Side-chain edits in a nanobody against an acyl carrier protein

Target, an acyl carrier protein from the Bacillus cereus group: MKSISNINDTIQKFVVEIEPRNQLPLELNSNFIDDLWFDSLSFIALIVSIETEYDIEINPENLVLDEIKTIEDLSILIFNTLKEKE

Starting binder, a 121-residue nanobody (VHH): QVQLQESGGGLVQAGGSLRLSCAASGRGFSLLVSGWFRQAPGTEREFVAAITWSGGRTYYADSVKGRFTISIDKAKNTVYLQMNSLKPEDTAVYYCAAYVTFSSGPEKEYWGQGTQVTVSS

In silico complex, binder last:
Amino acid sequence: MKSISNINDTIQKFVVEIEPRNQLPLELNSNFIDDLWFDSLSFIALIVSIETEYDIEINPENLVLDEIKTIEDLSILIFNTLKEKE
Amino acid sequence: QVQLQESGGGLVQAGGSLRLSCAASGRGFSLLVSGWFRQAPGTEREFVAAITWSGGRTYYADSVKGRFTISIDKAKNTVYLQMNSLKPEDTAVYYCAAYVTFSSGPEKEYWGQGTQVTVSS
């Protein structure tokens, strides 16, 4: 099982790849919209990159930007998704 | 690299329909996600719809759900926005955007020039 720390590191790498204005390290409470220069399209690009990395499909019902706002929020979602796959 | 060319905008009466197209061209790229945004004068650009290229999953703003449909044609590298039941508040410049990858380098976002959609009452 992937650790939350490993998932956090992976998310941060993709965030920088998708929006290079961001510089590592990033805080786990960084907000995608407010802090990381993301919009809806860049967030979807991040999800696609993560799905490819972990060979998973994230349930679209769980992908509401009003509820998944920060790196930590997304890490928890991914951790739980991987746990269900096992 | 990559050029996005929008077409299909125009003037339409309320209740009517339009279909927007956005063709991507260039070399050595793969499409990850494409979408549509719109901006009316004096407002911020707002998200309309997006679609993933590998899985075909779609995302819509609440204001357009049930009226607009996004789709792709992988053979033509083209994304479409079918707009039905159009309202005057849908009047805006519509922009196509896409995230693409190349064999090397970071992912890049590209934007089209915009196409005007005007919905008269």

The site centered on a hydrophobic helical face of the target, formed by Leu41, Ile44, Ala45 and Val48. The binder covered it with Leu32 and Val33 of CDR1, Thr52 and Tyr59 of CDR2, Tyr99 of CDR3 and framework Phe37. At the edges, binder Phe47 met target Ser40, and binder Arg57 formed a salt bridge with target Glu51. Numbering is sequential along each chain and follows no antibody scheme. All structures were predicted, and all binding outcomes were inferred from them without measurement.

Design 1. The CDR1 edit p.Ser34Asp left predicted binding about the same. Like the serine, the aspartate only grazed target Leu41, while binder Phe37 gained a contact with target Ser40. A short side chain apparently fitted here even when charged, but the edit was not kept.

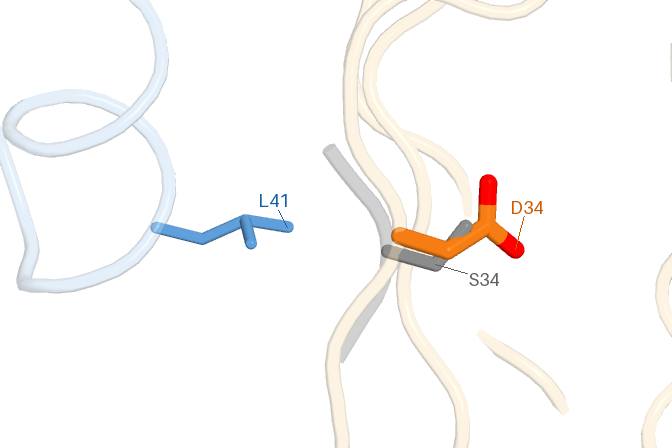
The p.Ser34Asp edit beside target Leu41, with the old side chain gray, the new one orange and the target blue. Dashes in these pictures mark polar contacts in a single prediction; the description keeps to bonds found in a majority of the models.

Design 2. In CDR3, p.Ala97Phe was predicted to impair binding severely. Alanine had lain just within reach of target Leu41, and with phenylalanine the binder could not be placed reliably. The ring probably needed more room than this position offered, and alanine stayed.

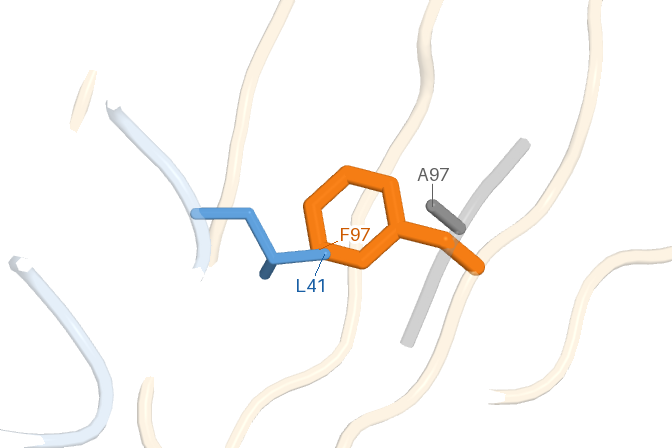
The p.Ala97Phe edit beside target Leu41.

Design 3. With p.Glu109Tyr in CDR3, the binder outperformed the starting design in silico. Glutamate had held a negative charge close to target Asp39. Tyrosine instead hydrogen-bonded to that aspartate and rested against both it and target Leu41, so a likely repulsion gave way to favorable contacts. This became the best design so far.

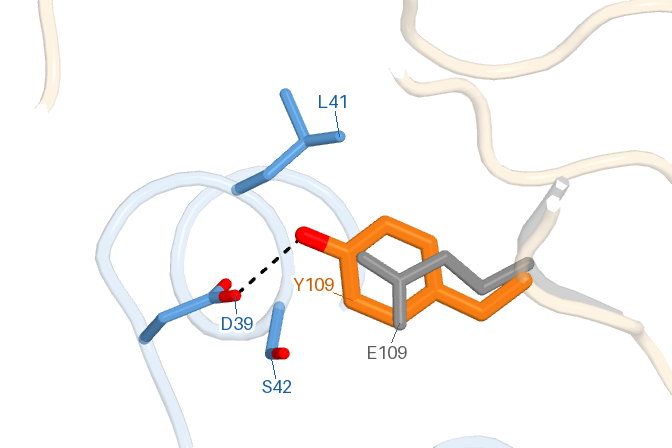
The p.Glu109Tyr edit with target Asp39, Leu41 and Ser42.

Design 4. The CDR2 edit p.Tyr59His was expected to hurt binding greatly. Tyrosine had lain against target Ile44, whereas histidine gave no dependable model of the complex. Its smaller, more polar ring may have covered the isoleucine poorly. Tyrosine was retained.

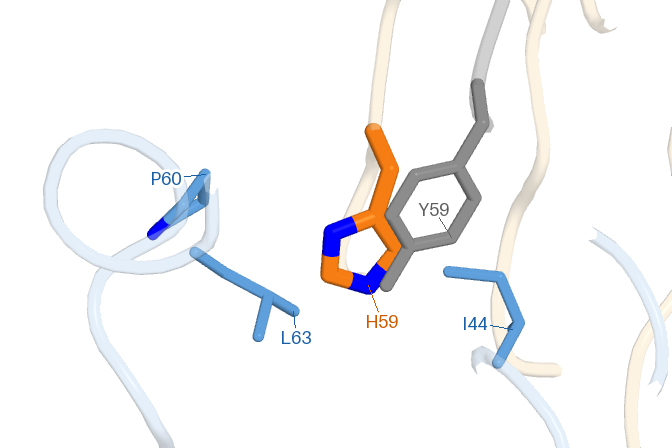
The p.Tyr59His edit with target Ile44, Pro60 and Leu63.

Design 5. Also in CDR2, p.Ala50Met produced a far poorer predicted binder and was dropped. Alanine had lightly touched target Leu41 and Ile44; with methionine, the binding arrangement became uncertain. Methionine suits hydrophobic neighbors chemically, so its length was the likelier problem.

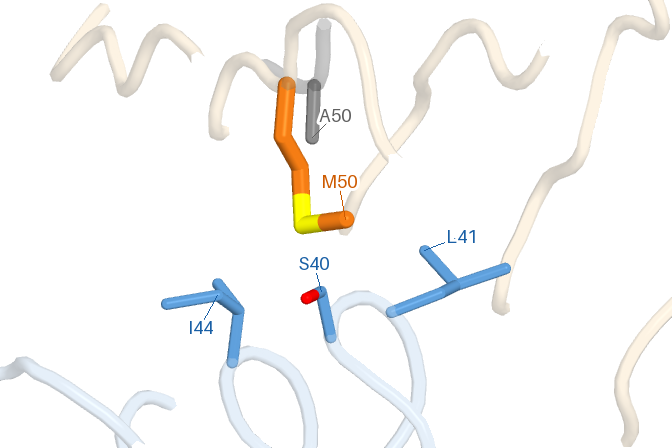
The p.Ala50Met edit with target Ser40, Leu41 and Ile44.

Design 6. The design carrying p.Tyr109His underperformed the best design so far in silico. Histidine lost the hydrogen bond and close contact with target Asp39 and only brushed target Leu41. This suggested that tyrosine, which stayed, contributed through its reach and hydroxyl as well as by displacing an acid.

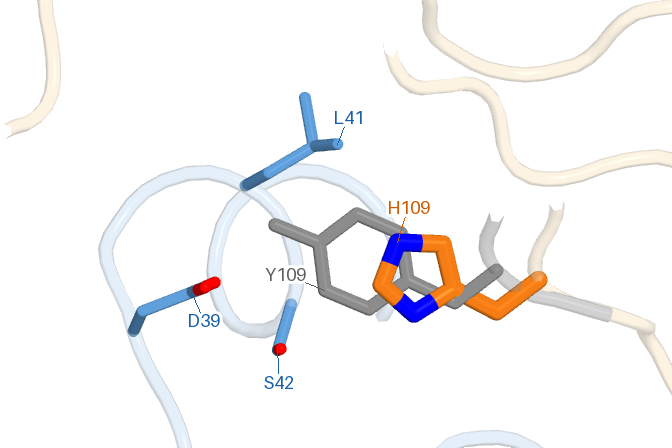
The p.Tyr109His edit with target Asp39, Leu41 and Ser42.

Design 7. The CDR3 edit p.Glu107Tyr was predicted to improve binding. Glutamate had made only glancing contact with target Glu17, Ile18 and Ser49, whereas tyrosine settled against Ile18 and hydrogen-bonded to Ser49. The gain could have come from these contacts, from removing a negative charge near Glu17, or both. The best design so far now carried Tyr107 and Tyr109.

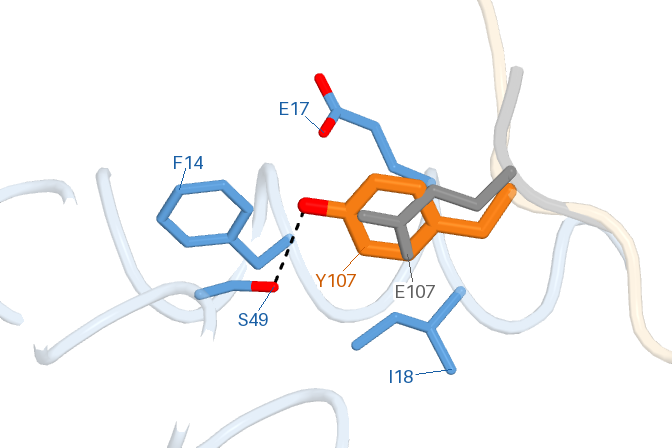
The p.Glu107Tyr edit with target Phe14, Glu17, Ile18 and Ser49.

Design 8. The CDR3 combination p.Ala97Leu/p.Tyr99Asn/p.Pro106Asp/p.Tyr107Asp underperformed by a wide margin in silico and was discarded. No reliable complex emerged. The edits enlarged binder position 97 beside target Leu41, removed the tyrosines that had met target Ile18, and put acids at positions that had lain near target Glu17. Each was a plausible liability, but their effects could not be separated.

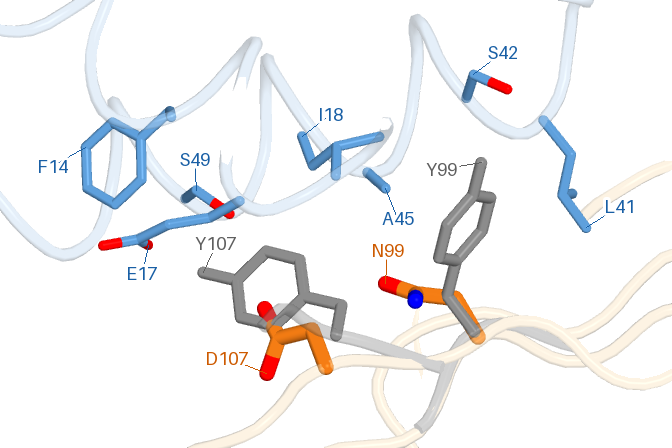
The p.Tyr99Asn/p.Tyr107Asp edits, laid onto the earlier design's pose, with target residues including Glu17, Ile18, Leu41 and Ser49.

Design 9. Predicted binding was essentially unchanged by p.Ser104Asp. Neither side chain at this CDR3 position made a lasting contact with the target, which probably explained why the added charge mattered so little. Serine remained.

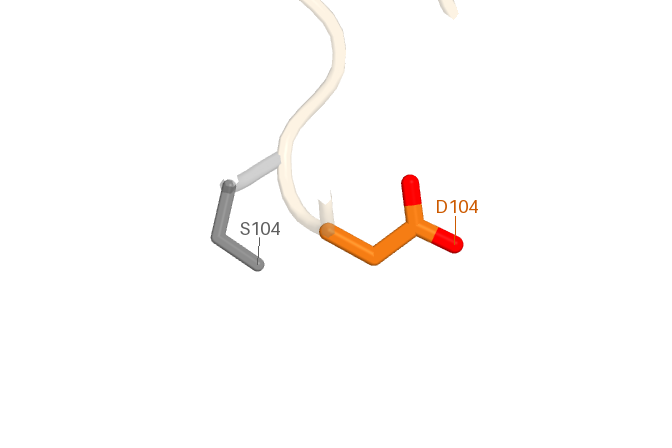
The p.Ser104Asp edit, with the old binder laid onto the new pose and no target residue close enough to draw.

Design 10. The edit p.Ala97Ile gave a much poorer predicted binder. Isoleucine pressed more closely on target Leu41 than alanine had, but binder Val33 lost target Leu41 and Ala45, and binder Leu32 also lost Ala45. Val33 instead met target Val48, and binder Tyr99 gained a hydrogen bond to target Ser49. The extra bulk seemed to buy a local contact at the cost of shifting CDR1 along the helix, and alanine was kept.

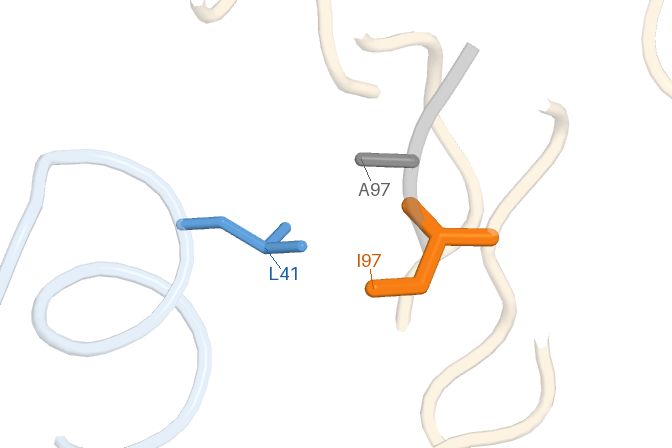
The p.Ala97Ile edit beside target Leu41.

Design 11. With p.Tyr99Val, the binder roughly matched the best design so far in silico. Tyrosine had contacted target Ile18, Leu41, Ser42 and Ala45, with a hydrogen bond to Ser42. Valine held only Leu41 and Ala45, while binder Tyr109 picked up contact with Ser42. Covering the hydrophobic center therefore appeared sufficient at position 99. The edit was not adopted from this design.

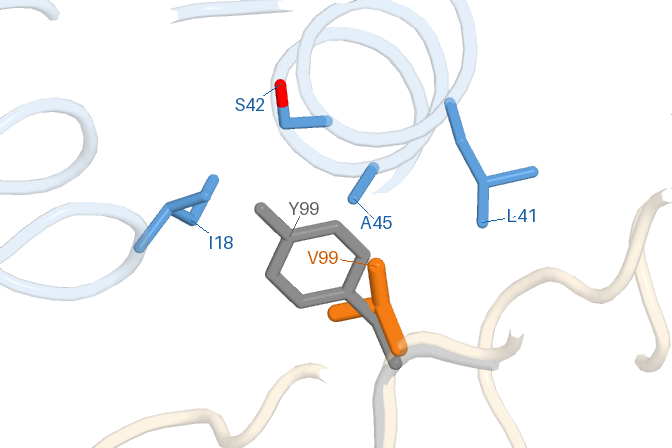
The p.Tyr99Val edit with target Ile18, Leu41, Ser42 and Ala45.

Design 12. Together, p.Leu32Ile/p.Ser34Phe/p.Tyr99Val/p.Tyr109Leu were expected to hurt binding badly, and the set was dropped. The binder had no trustworthy placement. Valine had been tolerated alone, which pointed to the other edits or to the combination. Isoleucine reshaped a side chain that had met target Ala45 and Val48, phenylalanine added bulk near target Leu41, and leucine lacked the hydroxyl to bond with target Asp39.

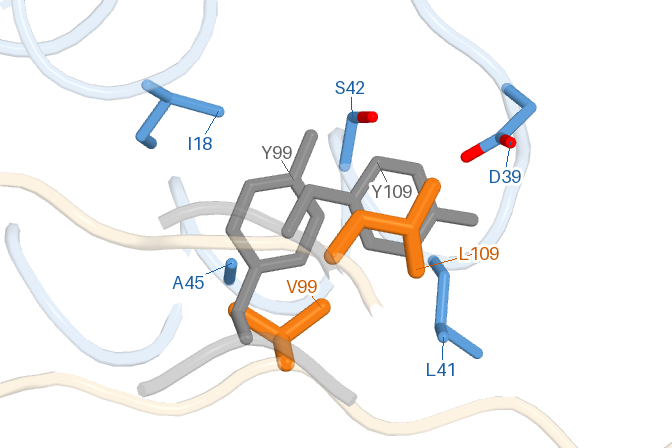
The p.Tyr99Val/p.Tyr109Leu edits with target Ile18, Asp39, Leu41, Ser42 and Ala45.

Design 13. The CDR3 edit p.Ala98Val was expected neither to help nor to hurt. Both residues merely skimmed target Leu41. Unlike isoleucine at neighboring position 97, this branched side chain seemed to be accommodated, but it added no contact and was not kept.

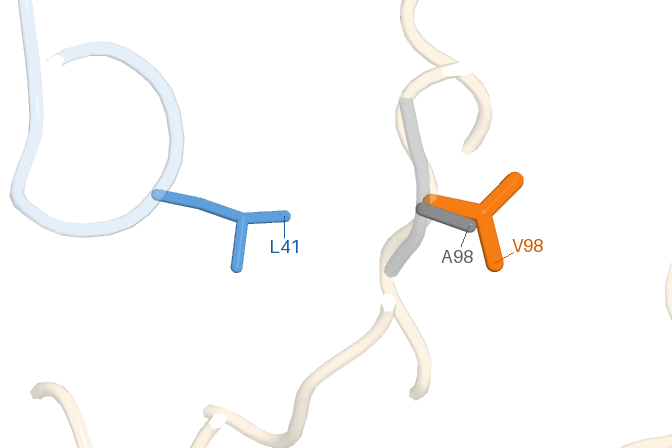
The p.Ala98Val edit beside target Leu41.

Design 14. In CDR1, p.Ser34Arg was predicted to impair binding sharply, so serine stayed. Contact with target Leu41 remained marginal, and binder Pro106 gained a contact with target Pro20. These contacts did not explain the loss. Since aspartate had been tolerated, arginine's size or positive charge may have been responsible.

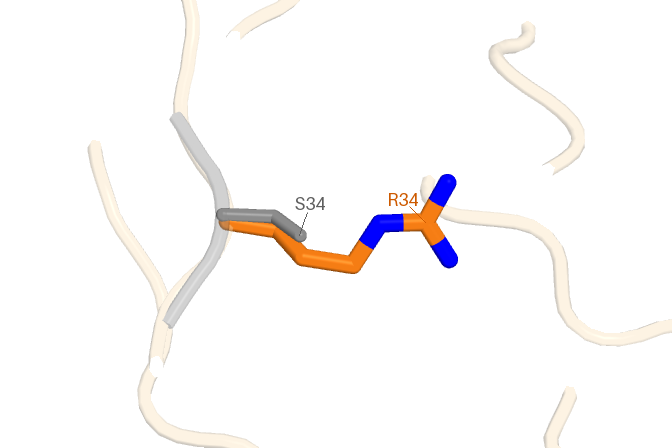
The p.Ser34Arg edit, with no target residue close enough to draw.

Design 15. The edit p.Tyr107Ile yielded a comparable predicted binder. Isoleucine gave up the hydrogen bond to target Ser49 and only grazed target Glu17 and Ile18. The earlier gain at this position thus probably owed more to removing glutamate than to tyrosine's particular contacts. Tyrosine stayed in place.

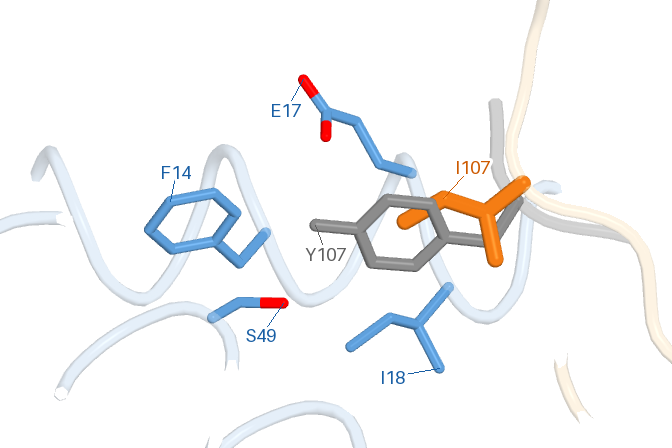
The p.Tyr107Ile edit with target Phe14, Glu17, Ile18 and Ser49.

Design 16. At the same position, p.Tyr107Phe made little difference in silico and was not kept. Phenylalanine still leaned on target Ile18, and its backbone hydrogen-bonded to the backbone of target Glu17. The hydroxyl's bond to target Ser49 again appeared dispensable.

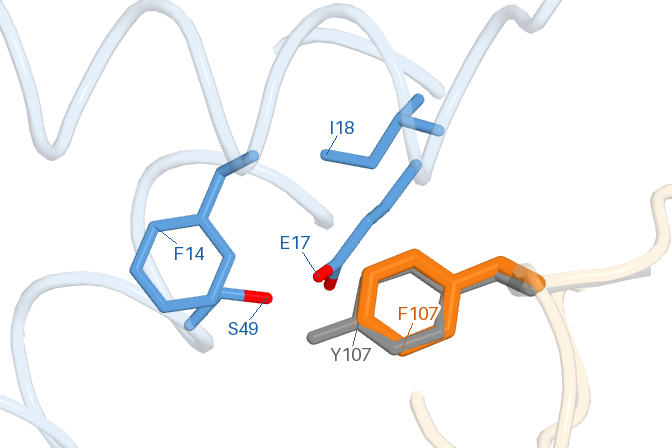
The p.Tyr107Phe edit with target Phe14, Glu17, Ile18 and Ser49.

Design 17. The CDR1 edit p.Gly35Asp made a far poorer predicted binder. Glycine had sat at the fringe of target Leu41, and aspartate left the complex without a convincing arrangement. A side chain here may have crowded the interface, buried a charge or disturbed the nanobody's fold. Glycine was retained.

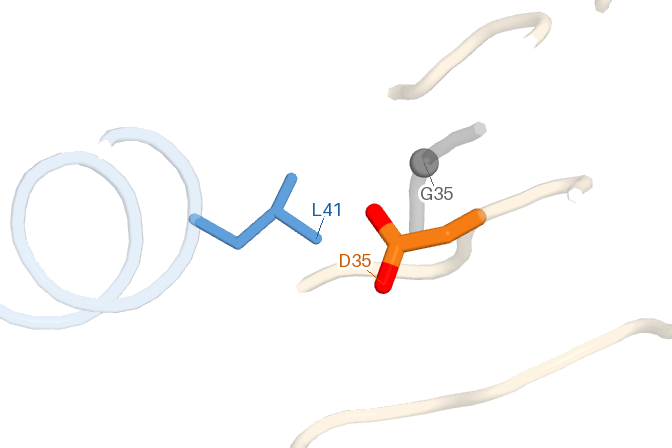
The p.Gly35Asp edit beside target Leu41.

Design 18. The combination p.Ser54Lys/p.Gly55Arg/p.Tyr99Val/p.Lys108Gly outperformed the best design so far in silico, and all four edits were kept. In CDR2, Ser54 and Gly55 had made no persistent target contact. Now Lys54 brushed target Thr52, and Arg55 lay against target Glu57 and formed a salt bridge with it. In CDR3, Val99 again kept only target Leu41 and Ala45, while position 108 had no stable contact before or after. The new charge pair was a plausible source of the gain, but no design tested it alone.

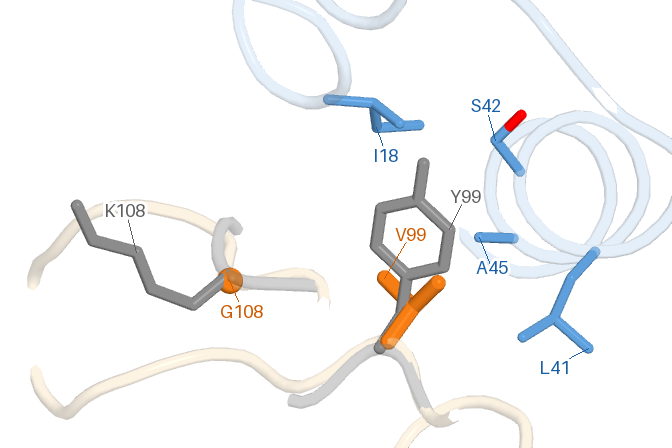
The p.Tyr99Val/p.Lys108Gly edits with target Ile18, Leu41, Ser42 and Ala45.

Design 18 was the best overall, a far better predicted binder than the starting design, with a confidently modelled interface. It carried p.Ser54Lys/p.Gly55Arg/p.Tyr99Val/p.Glu107Tyr/p.Lys108Gly/p.Glu109Tyr.

Final sequence: QVQLQESGGGLVQAGGSLRLSCAASGRGFSLLVSGWFRQAPGTEREFVAAITWKRGRTYYADSVKGRFTISIDKAKNTVYLQMNSLKPEDTAVYYCAAVVTFSSGPYGYYWGQGTQVTVSS

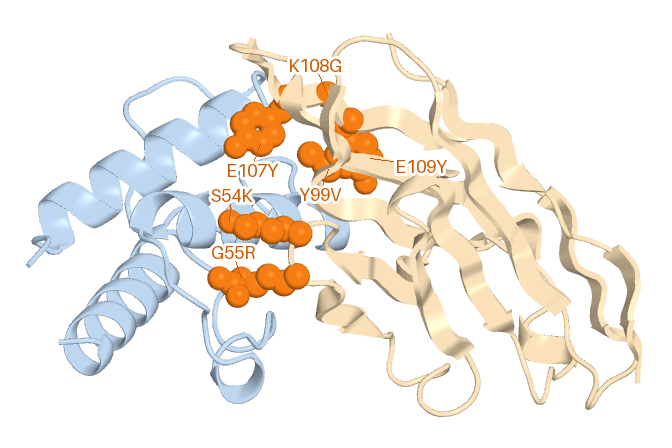
The whole final complex, with the target pale blue, the binder pale orange and the side chains that differ from the start as orange spheres.

The predictions favored a close hydrophobic fit over target Leu41, Ile44, Ala45 and Val48, carried by binder Leu32, Val33, Phe37, Thr52, Tyr59 and position 99. Valine served about as well as tyrosine at 99, whereas tyrosine was strongly preferred to histidine at 59.

Around this center, they favored side chains compatible with the target's acidic rim. Tyrosine was the best residue tried at binder position 109, where it reached both target Asp39 and Leu41. Binder position 107, near target Glu17 and Ile18, suited an uncharged, largely hydrophobic residue, whether tyrosine, phenylalanine or isoleucine. Binder Arg55 and Arg57 both formed salt bridges with target Glu57 in the final model, although the added positive charge was tested only in combination.

The predictions argued against glutamate at binder positions 107 and 109, and against much enlargement of the small residues near target Leu41. They favored keeping binder Gly35, Ala50 and Ala97, with a short side chain at 34. A light contact at those positions did not appear to mean that there was space to fill.